# Editing an antibody Fv against a bre-4-like transferase

Our target is beta-1,4-N-acetylgalactosaminyltransferase bre-4-like isoform X1, from Cydia pomonella.

Here is the target sequence: MKQHMEYGIFIIEQAGTHPFNRGQLMNVGFLESQKMGSWECFIFHDVDLLPLDRRNLYQCGEQPRHLAAAVDTWDFKLPYDNLFGGVTAITLKQFKKVNGFSNRYWGWGGEDDDMFRRLWMMGYRITRYNMSVARYAMLRHSEAVPNPKRIHHLTRTKKKFKEDGLSSLKHVVIKRNLHQLYKHIIVNLKWEVDNIELLYLANMLFGDKL

Here is the starting Fv, with its heavy and light chains each numbered sequentially: VH: QVQLQQSGPELVRPGASVKMSCKASGYTFIGSYMHWVKQRPGQALEWIGMIAVRKSATTLNQKFRGKATLNVDKSSNTAYMQLSSLTSEDSAVYYCARLFQGNFYWGQGTTLTVSS VL: DIQMTQSPASLSASVGETVTITCRASENIFNFLTWYQQKQGKSPQLLVYNANKLAEGVPSRFSGSGSGTQFSLKINSLQPEDFGGYFCQHRLGLISTFGGGTKLEVK

Every structure and binding verdict here is a prediction from a modeled interface, not a measurement.

## 1. Heavy I30L and L99G

As far as predicted binding goes, heavy I30L with L99G is highly detrimental compared with our reference, the starting design. In the reference, heavy I30 in CDR-H1 rests against target T73, and heavy L99 in CDR-H3 lies against target Y80. The variant has no reliable pose, so we cannot read its contacts. Leucine only rearranges isoleucine's branching, while glycine removes a side chain altogether. That makes lost contact with Y80 the likelier cause, though the edits are not separated.

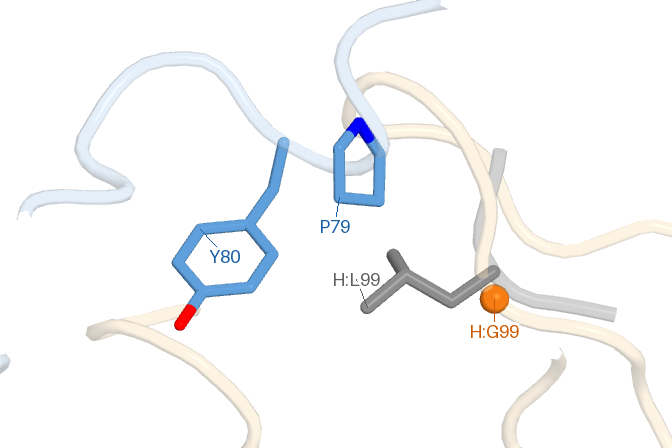
Heavy L99G beside target P79 and Y80, with the old side chain in gray, the new in orange and target residues in blue. The close-ups each come from a single predicted structure, whose polar contacts are dashed; a bond that most other predictions lack is treated as absent in the text.

## 2. Light L94N

Light L94N: a far worse binder, by prediction. Light L94, in CDR-L3, also leans on target Y80. Asparagine is close to leucine in size but polar, and the model no longer settles on a binding arrangement. This single edit suggests that the tyrosine ring prefers a hydrophobic neighbor.

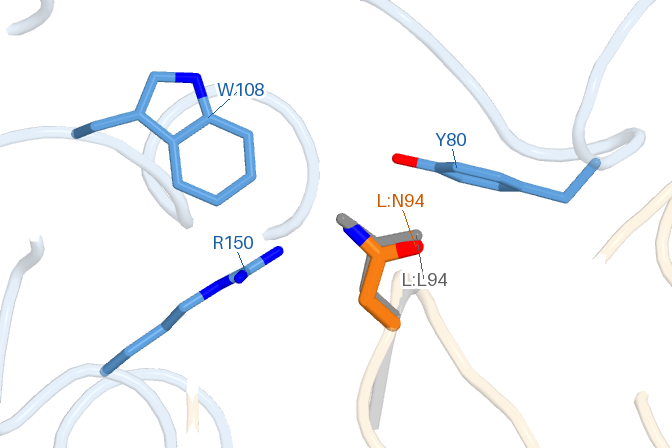
Light L94N, laid onto the reference pose, with target Y80, W108 and R150.

## 3. Heavy K55T, light E27Y and I95F

Heavy K55T with light E27Y and I95F, when placed in the reference, shifts predicted binding very unfavorably. Heavy K55 in CDR-H2 lies along target W108, H141 and A144, and makes a backbone hydrogen bond with A144. Light E27 in CDR-L1 forms a salt bridge with target R117, and light I95 in CDR-L3 touches target R150 and I151.

So we shorten one side chain, remove a charge from another and enlarge a third. With no trustworthy pose, we cannot say which matters most.

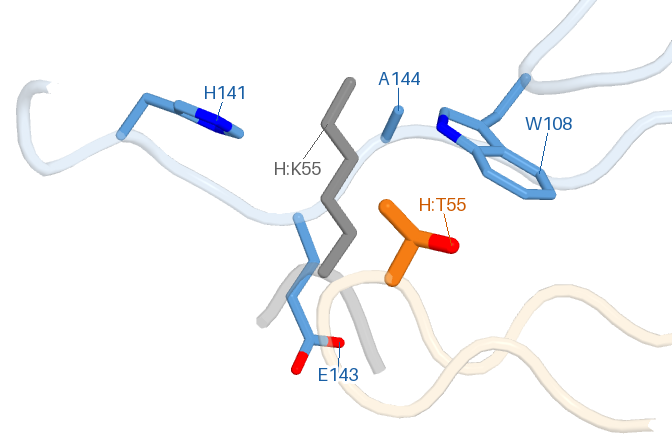
Heavy K55T with target W108, H141, E143 and A144.

## 4. Heavy A57G and F100R

The computed binding verdict for heavy A57G with F100R: much worsened. Heavy A57 in CDR-H2 sets its methyl group against target W108, and heavy F100 in CDR-H3 lies against target K77. Glycine takes away the methyl, and arginine brings a positive charge toward a lysine. Either could hurt, and the variant's placement is too uncertain to tell.

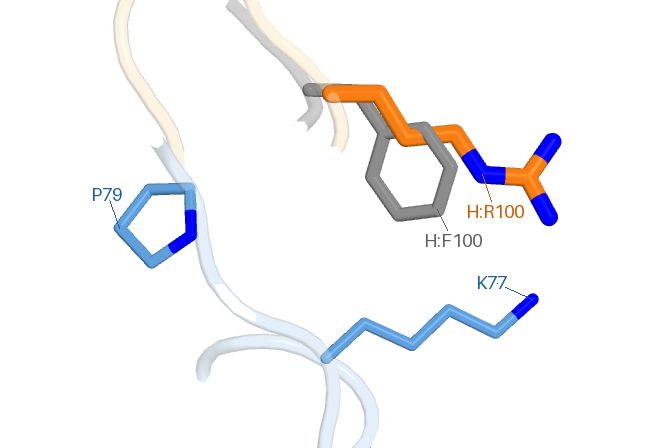
Heavy F100R with target K77 and P79.

## 5. Light L94Q

Relative to the reference, light L94Q makes the predicted interaction weaker. The drop is clear, though smaller than with asparagine, and again there is no dependable pose. Glutamine's extra methylene may recover a little of leucine's contact with target Y80. Still, both amides lose to leucine, which points to a need for nonpolar surface here.

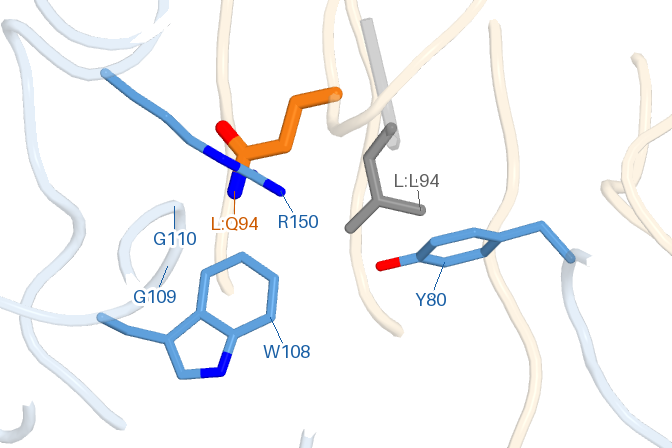
Light L94Q, laid onto the reference pose, near target Y80, W108 and R150.

## 6. Heavy K55N and A57I

The heavy K55N, A57I variant should, by the model, bind far less tightly than the reference. Both original residues touch target W108. Asparagine lacks lysine's long carbon chain, and isoleucine may crowd a space that alanine fits. We get no reliable pose, and since neither position is edited alone, these remain inferences.

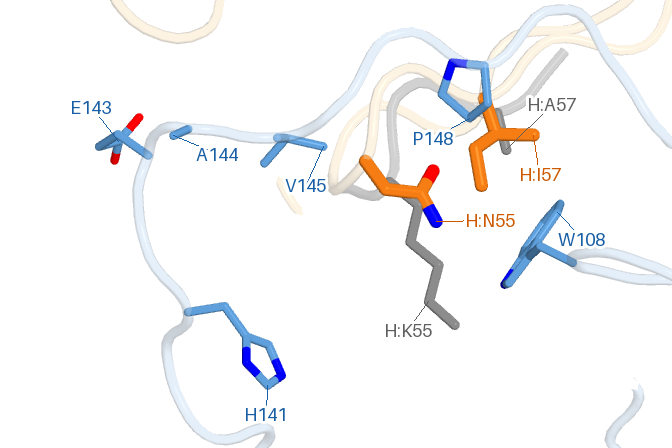
Heavy K55N and A57I near target W108, H141, E143 and A144.

## 7. Heavy I30R and light G93N

For predicted binding, heavy I30R with light G93N is strongly detrimental. Arginine puts a long, charged side chain where heavy I30 meets target T73. Light G93, in CDR-L3, only grazes target Y80, N82 and D113, but glycine can matter for the room it leaves or the backbone turn it allows. The model cannot place this variant with confidence, so the cause stays open.

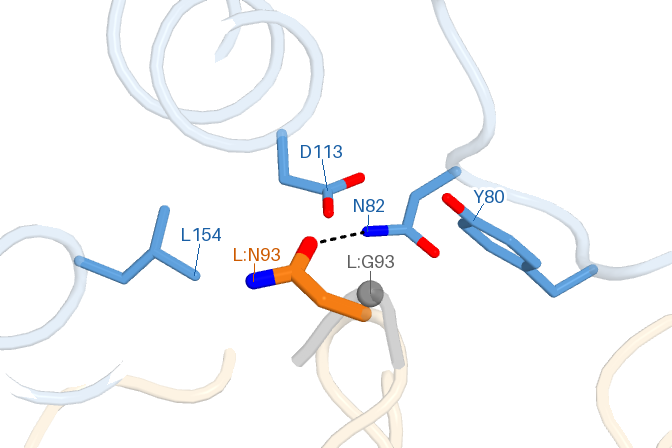
Light G93N with target Y80, N82, D113 and L154.

## 8. Heavy R54K, light F30L and R91Y

Heavy R54K with light F30L and R91Y: a much worse predicted binder. In the reference, heavy R54 in CDR-H2 contacts target M138 and H141, and light F30 in CDR-L1 sits against target W120. Light R91 in CDR-L3 touches target Y80 and forms a salt bridge with target D81.

Lysine keeps the charge, leucine trims a ring, and tyrosine gives up the salt bridge. No convincing pose emerges, and we cannot single out any of these changes.

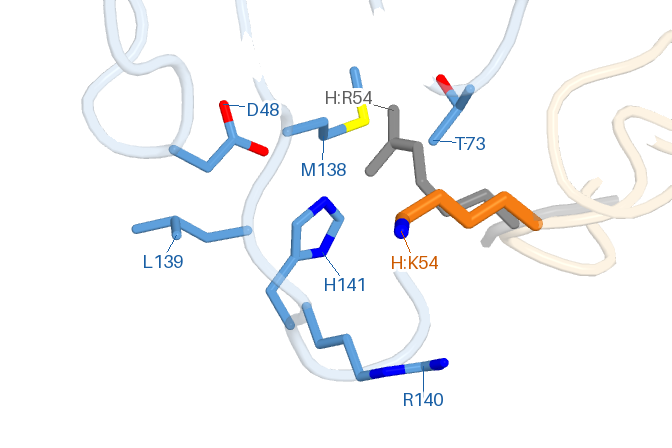
Heavy R54K near target T73, M138 and H141.

## 9. Heavy S56M and L99P, light F30L

Putting heavy S56M and L99P with light F30L into the reference shifts modeled binding sharply for the worse. Heavy S56 in CDR-H2 hydrogen-bonds to target E143, which methionine's side chain cannot do. Proline replaces the leucine against target Y80 and may distort CDR-H3. Light F30L again offers target W120 a smaller partner. The pose is unresolved, and all of these remain suspects.

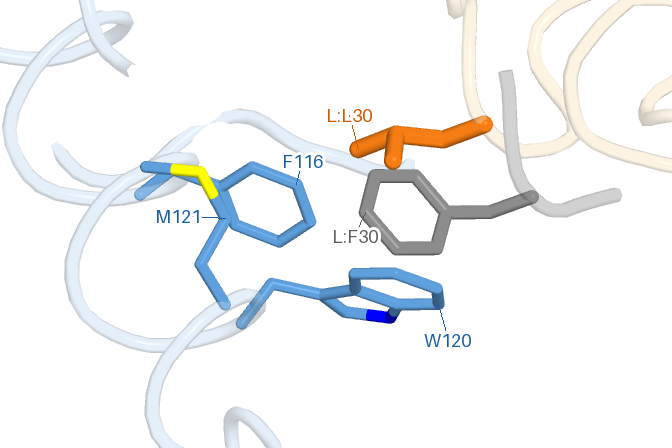
Light F30L with target F116, W120 and M121.

## 10. Heavy A52K, light F30L and I95Y

Our predicted verdict on heavy A52K with light F30L and I95Y: binding greatly worsened, with no reliable pose. Heavy A52 in CDR-H2 is another small residue against target W108, and lysine may not fit there. Tyrosine adds bulk where light I95 meets target R150 and I151. Light F30L keeps appearing in weaker designs, but always in company, so we cannot pin the losses on it.

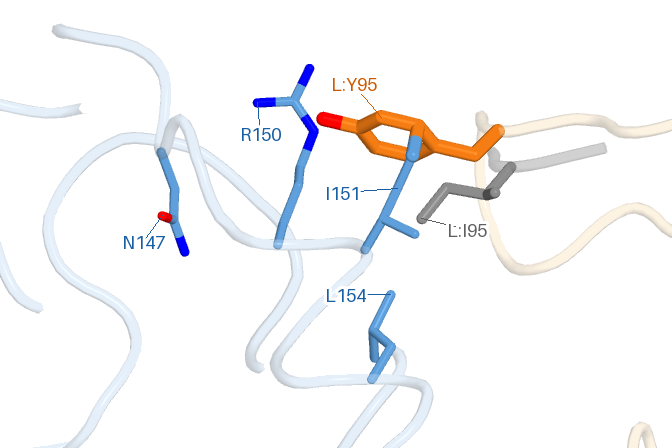
Light I95Y with target N147, R150, I151 and L154.

## 11. Heavy T28K

Against the reference, heavy T28K makes the computed interaction far weaker. Heavy T28 in CDR-H1 touches target T73 and hydrogen-bonds to target D75 through both backbone and side chain. You might expect lysine to suit an aspartate, yet the model finds no settled pose. The short reach of threonine's hydroxyl apparently matters more than an opposite charge.

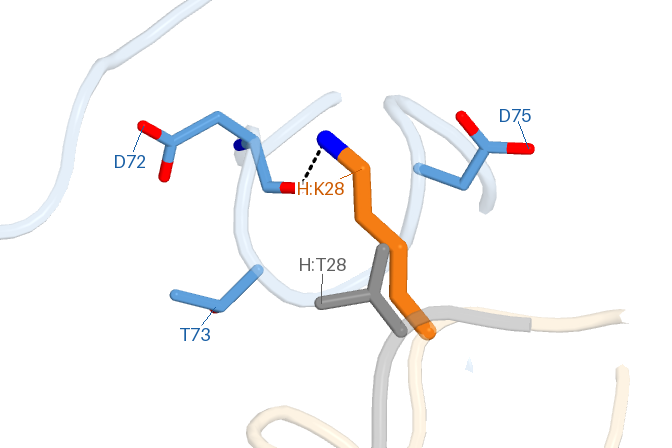
Heavy T28K with target D72, T73 and D75.

## 12. Light F30M and L92F

The light F30M, L92F variant is expected to bind more tightly than the reference. Methionine keeps the contact with target W120, so a ring is not essential at light position 30. In CDR-L3, light L92 touches target L154, whereas phenylalanine reaches target N82 and the helix carrying D113, F116 and R117.

Nearby, light R91 and the backbone of light G93 gain hydrogen bonds to target N82, while light F32 loses contact with W120. The broader packing of the new ring plausibly explains the gain, but the edits arrive together. We carry both forward as the new reference.

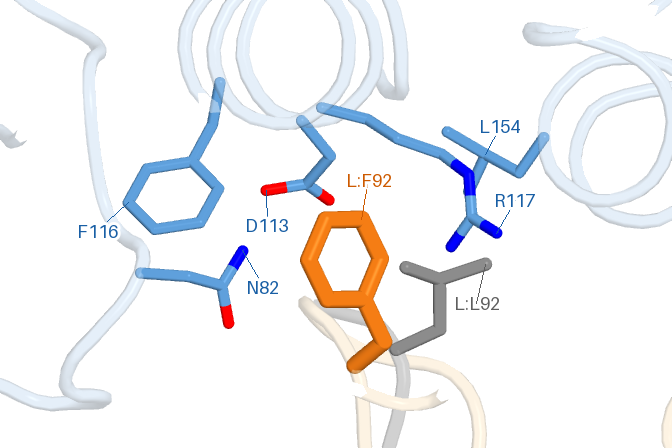
Light L92F with target N82, D113, F116, R117 and L154.

## 13. Heavy Y33F and R54Y, light R91Q

As far as modeled binding goes, heavy Y33F and R54Y with light R91Q is beneficial. Heavy position 33, in CDR-H1, sheds its hydroxyl, keeps target W74 and P79, and trades W108 for Y80. Heavy Y54 keeps the arginine's contacts with target M138 and H141, now using an uncharged ring. Both changes may suit these largely nonpolar neighbors.

Light Q91 gives up the salt bridge to target D81 and the hydrogen bond to N82, and merely brushes Y80. Those bonds are dispensable in this combination, so the lost salt bridge alone may not explain design 8. Elsewhere, light N28 picks up target W120 and light F92 loses R117. No edit can take sole credit, and all three join the reference.

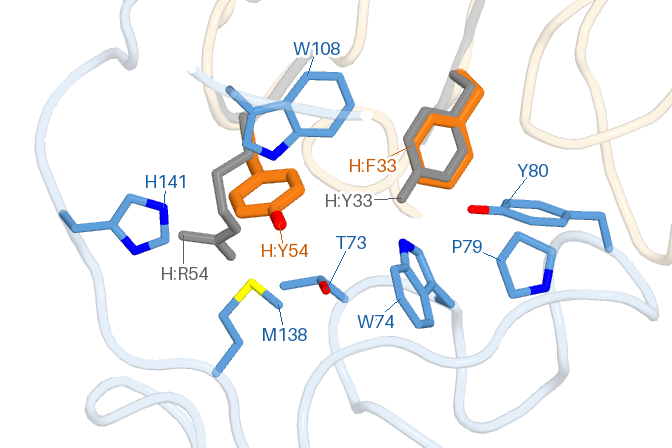
Heavy R54Y and Y33F with target W74, P79, Y80, M138 and H141.

## 14. Heavy G31L, F33Y and Y54G

Heavy G31L, F33Y and Y54G: a far worse binder in the prediction, with no dependable pose. Heavy G31 in CDR-H1 makes a backbone hydrogen bond to target W74, and leucine could obstruct that close approach. Y54G removes the ring against target M138 and H141. F33Y restores a residue that earlier references accommodate, so the other edits seem the likelier causes.

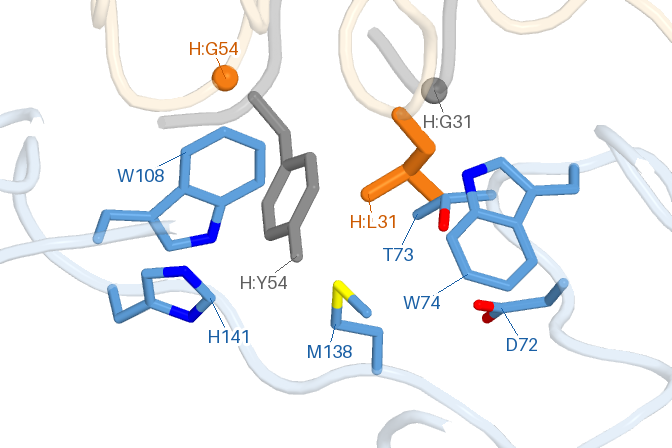
Heavy Y54G and G31L, laid onto the reference pose, near target T73, W74, M138 and H141.

## 15. Heavy G31A and light G93T

Heavy G31A with light G93T, when placed in the reference, moves predicted binding steeply in the unfavorable direction. Both glycines bind through their backbones, heavy G31 to target W74 and light G93 to target N82 and R150. Adding side chains leaves the pose uncertain. Every design replacing either glycine fares much worse, which hints at tight space or backbone constraints, although neither is tested alone.

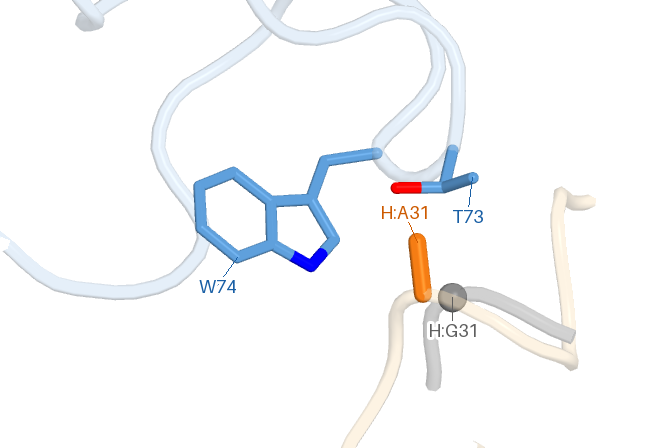
Heavy G31A, laid onto the reference pose, with target T73 and W74.

## 16. Heavy L99M

The modeled binding verdict for heavy L99M: worsened. Methionine still touches target Y80, but hydrogen bonds disappear elsewhere, between the heavy T28 backbone and target D75, and between the backbones of heavy Q101 and target L78. Leucine's branched shape may help seat the loops, an idea also consistent with the glycine and proline designs.

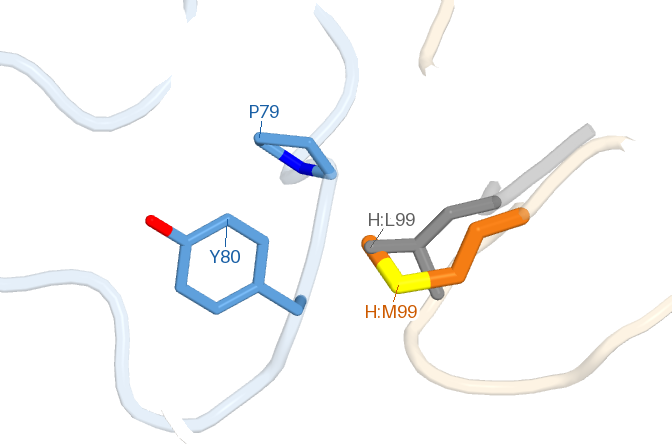
Heavy L99M with target P79 and Y80.

## 17. Heavy S56N

Relative to the reference, heavy S56N makes the predicted interaction stronger. Like serine, asparagine both touches and hydrogen-bonds to target E143, so the local contacts do not explain the gain.

The differences lie nearby. Heavy I30 gains target H141, heavy M50 gains W108, and heavy Y54 trades H141 for T73, which heavy T28 releases. The amide may let these loops settle more favorably. We keep this edit.

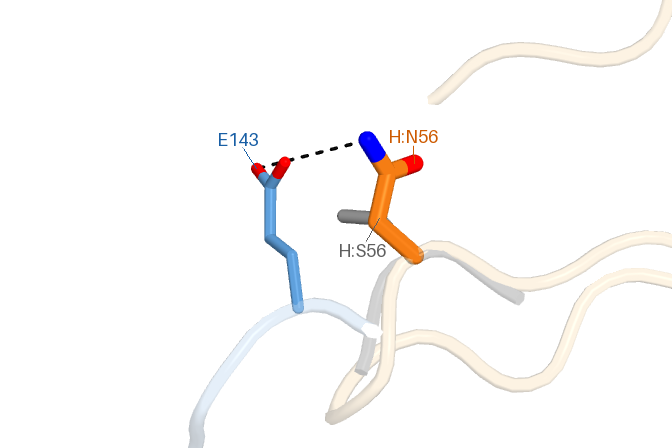
Heavy S56N with target E143.

## What the predictions favor

The best design overall carries heavy Y33F, R54Y and S56N with light F30M, R91Q and L92F. It has a confidently modeled interface and is predicted to bind far better than the start.

Its sequence is: VH: QVQLQQSGPELVRPGASVKMSCKASGYTFIGSFMHWVKQRPGQALEWIGMIAVYKNATTLNQKFRGKATLNVDKSSNTAYMQLSSLTSEDSAVYYCARLFQGNFYWGQGTTLTVSS VL: DIQMTQSPASLSASVGETVTITCRASENIMNFLTWYQQKQGKSPQLLVYNANKLAEGVPSRFSGSGSGTQFSLKINSLQPEDFGGYFCQHQFGLISTFGGGTKLEVK

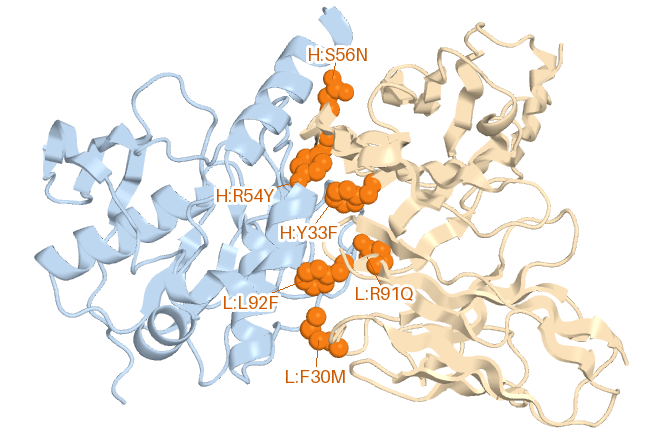
The final complex, with the target in pale blue, the binder in pale orange and side chains that differ from the start as orange spheres.

The predictions favor well-fitted hydrophobic side chains against the target's aromatic residues. Around target Y80, single edits support leucine at both heavy 99 and light 94, and heavy F33 adds a ring spanning W74, P79 and Y80. Target W108 is met by small alanines at heavy 52 and 57, long side chains at heavy M50 and K55, and the ring of heavy Y54. On the helix bearing target F116 and W120, light M30 and F92 are favored as a pair, with light E27 supplying a salt bridge to R117.

The best-supported polar contacts use short side chains: heavy T28 for target D75 and heavy N56 for target E143. The best design also keeps backbone hydrogen bonds from heavy Q101 and G102 to the target's L78–P79 stretch, and glycines at heavy 31 and light 93.

The predictions most directly discourage amides at light 94, lysine at heavy 28 and methionine at heavy 99. More tentatively, because the evidence comes from combined edits, they disfavor replacing those two glycines, crowding target W108, shortening heavy K55, putting rings at light 95, or facing target K77 with a positive charge at heavy 100.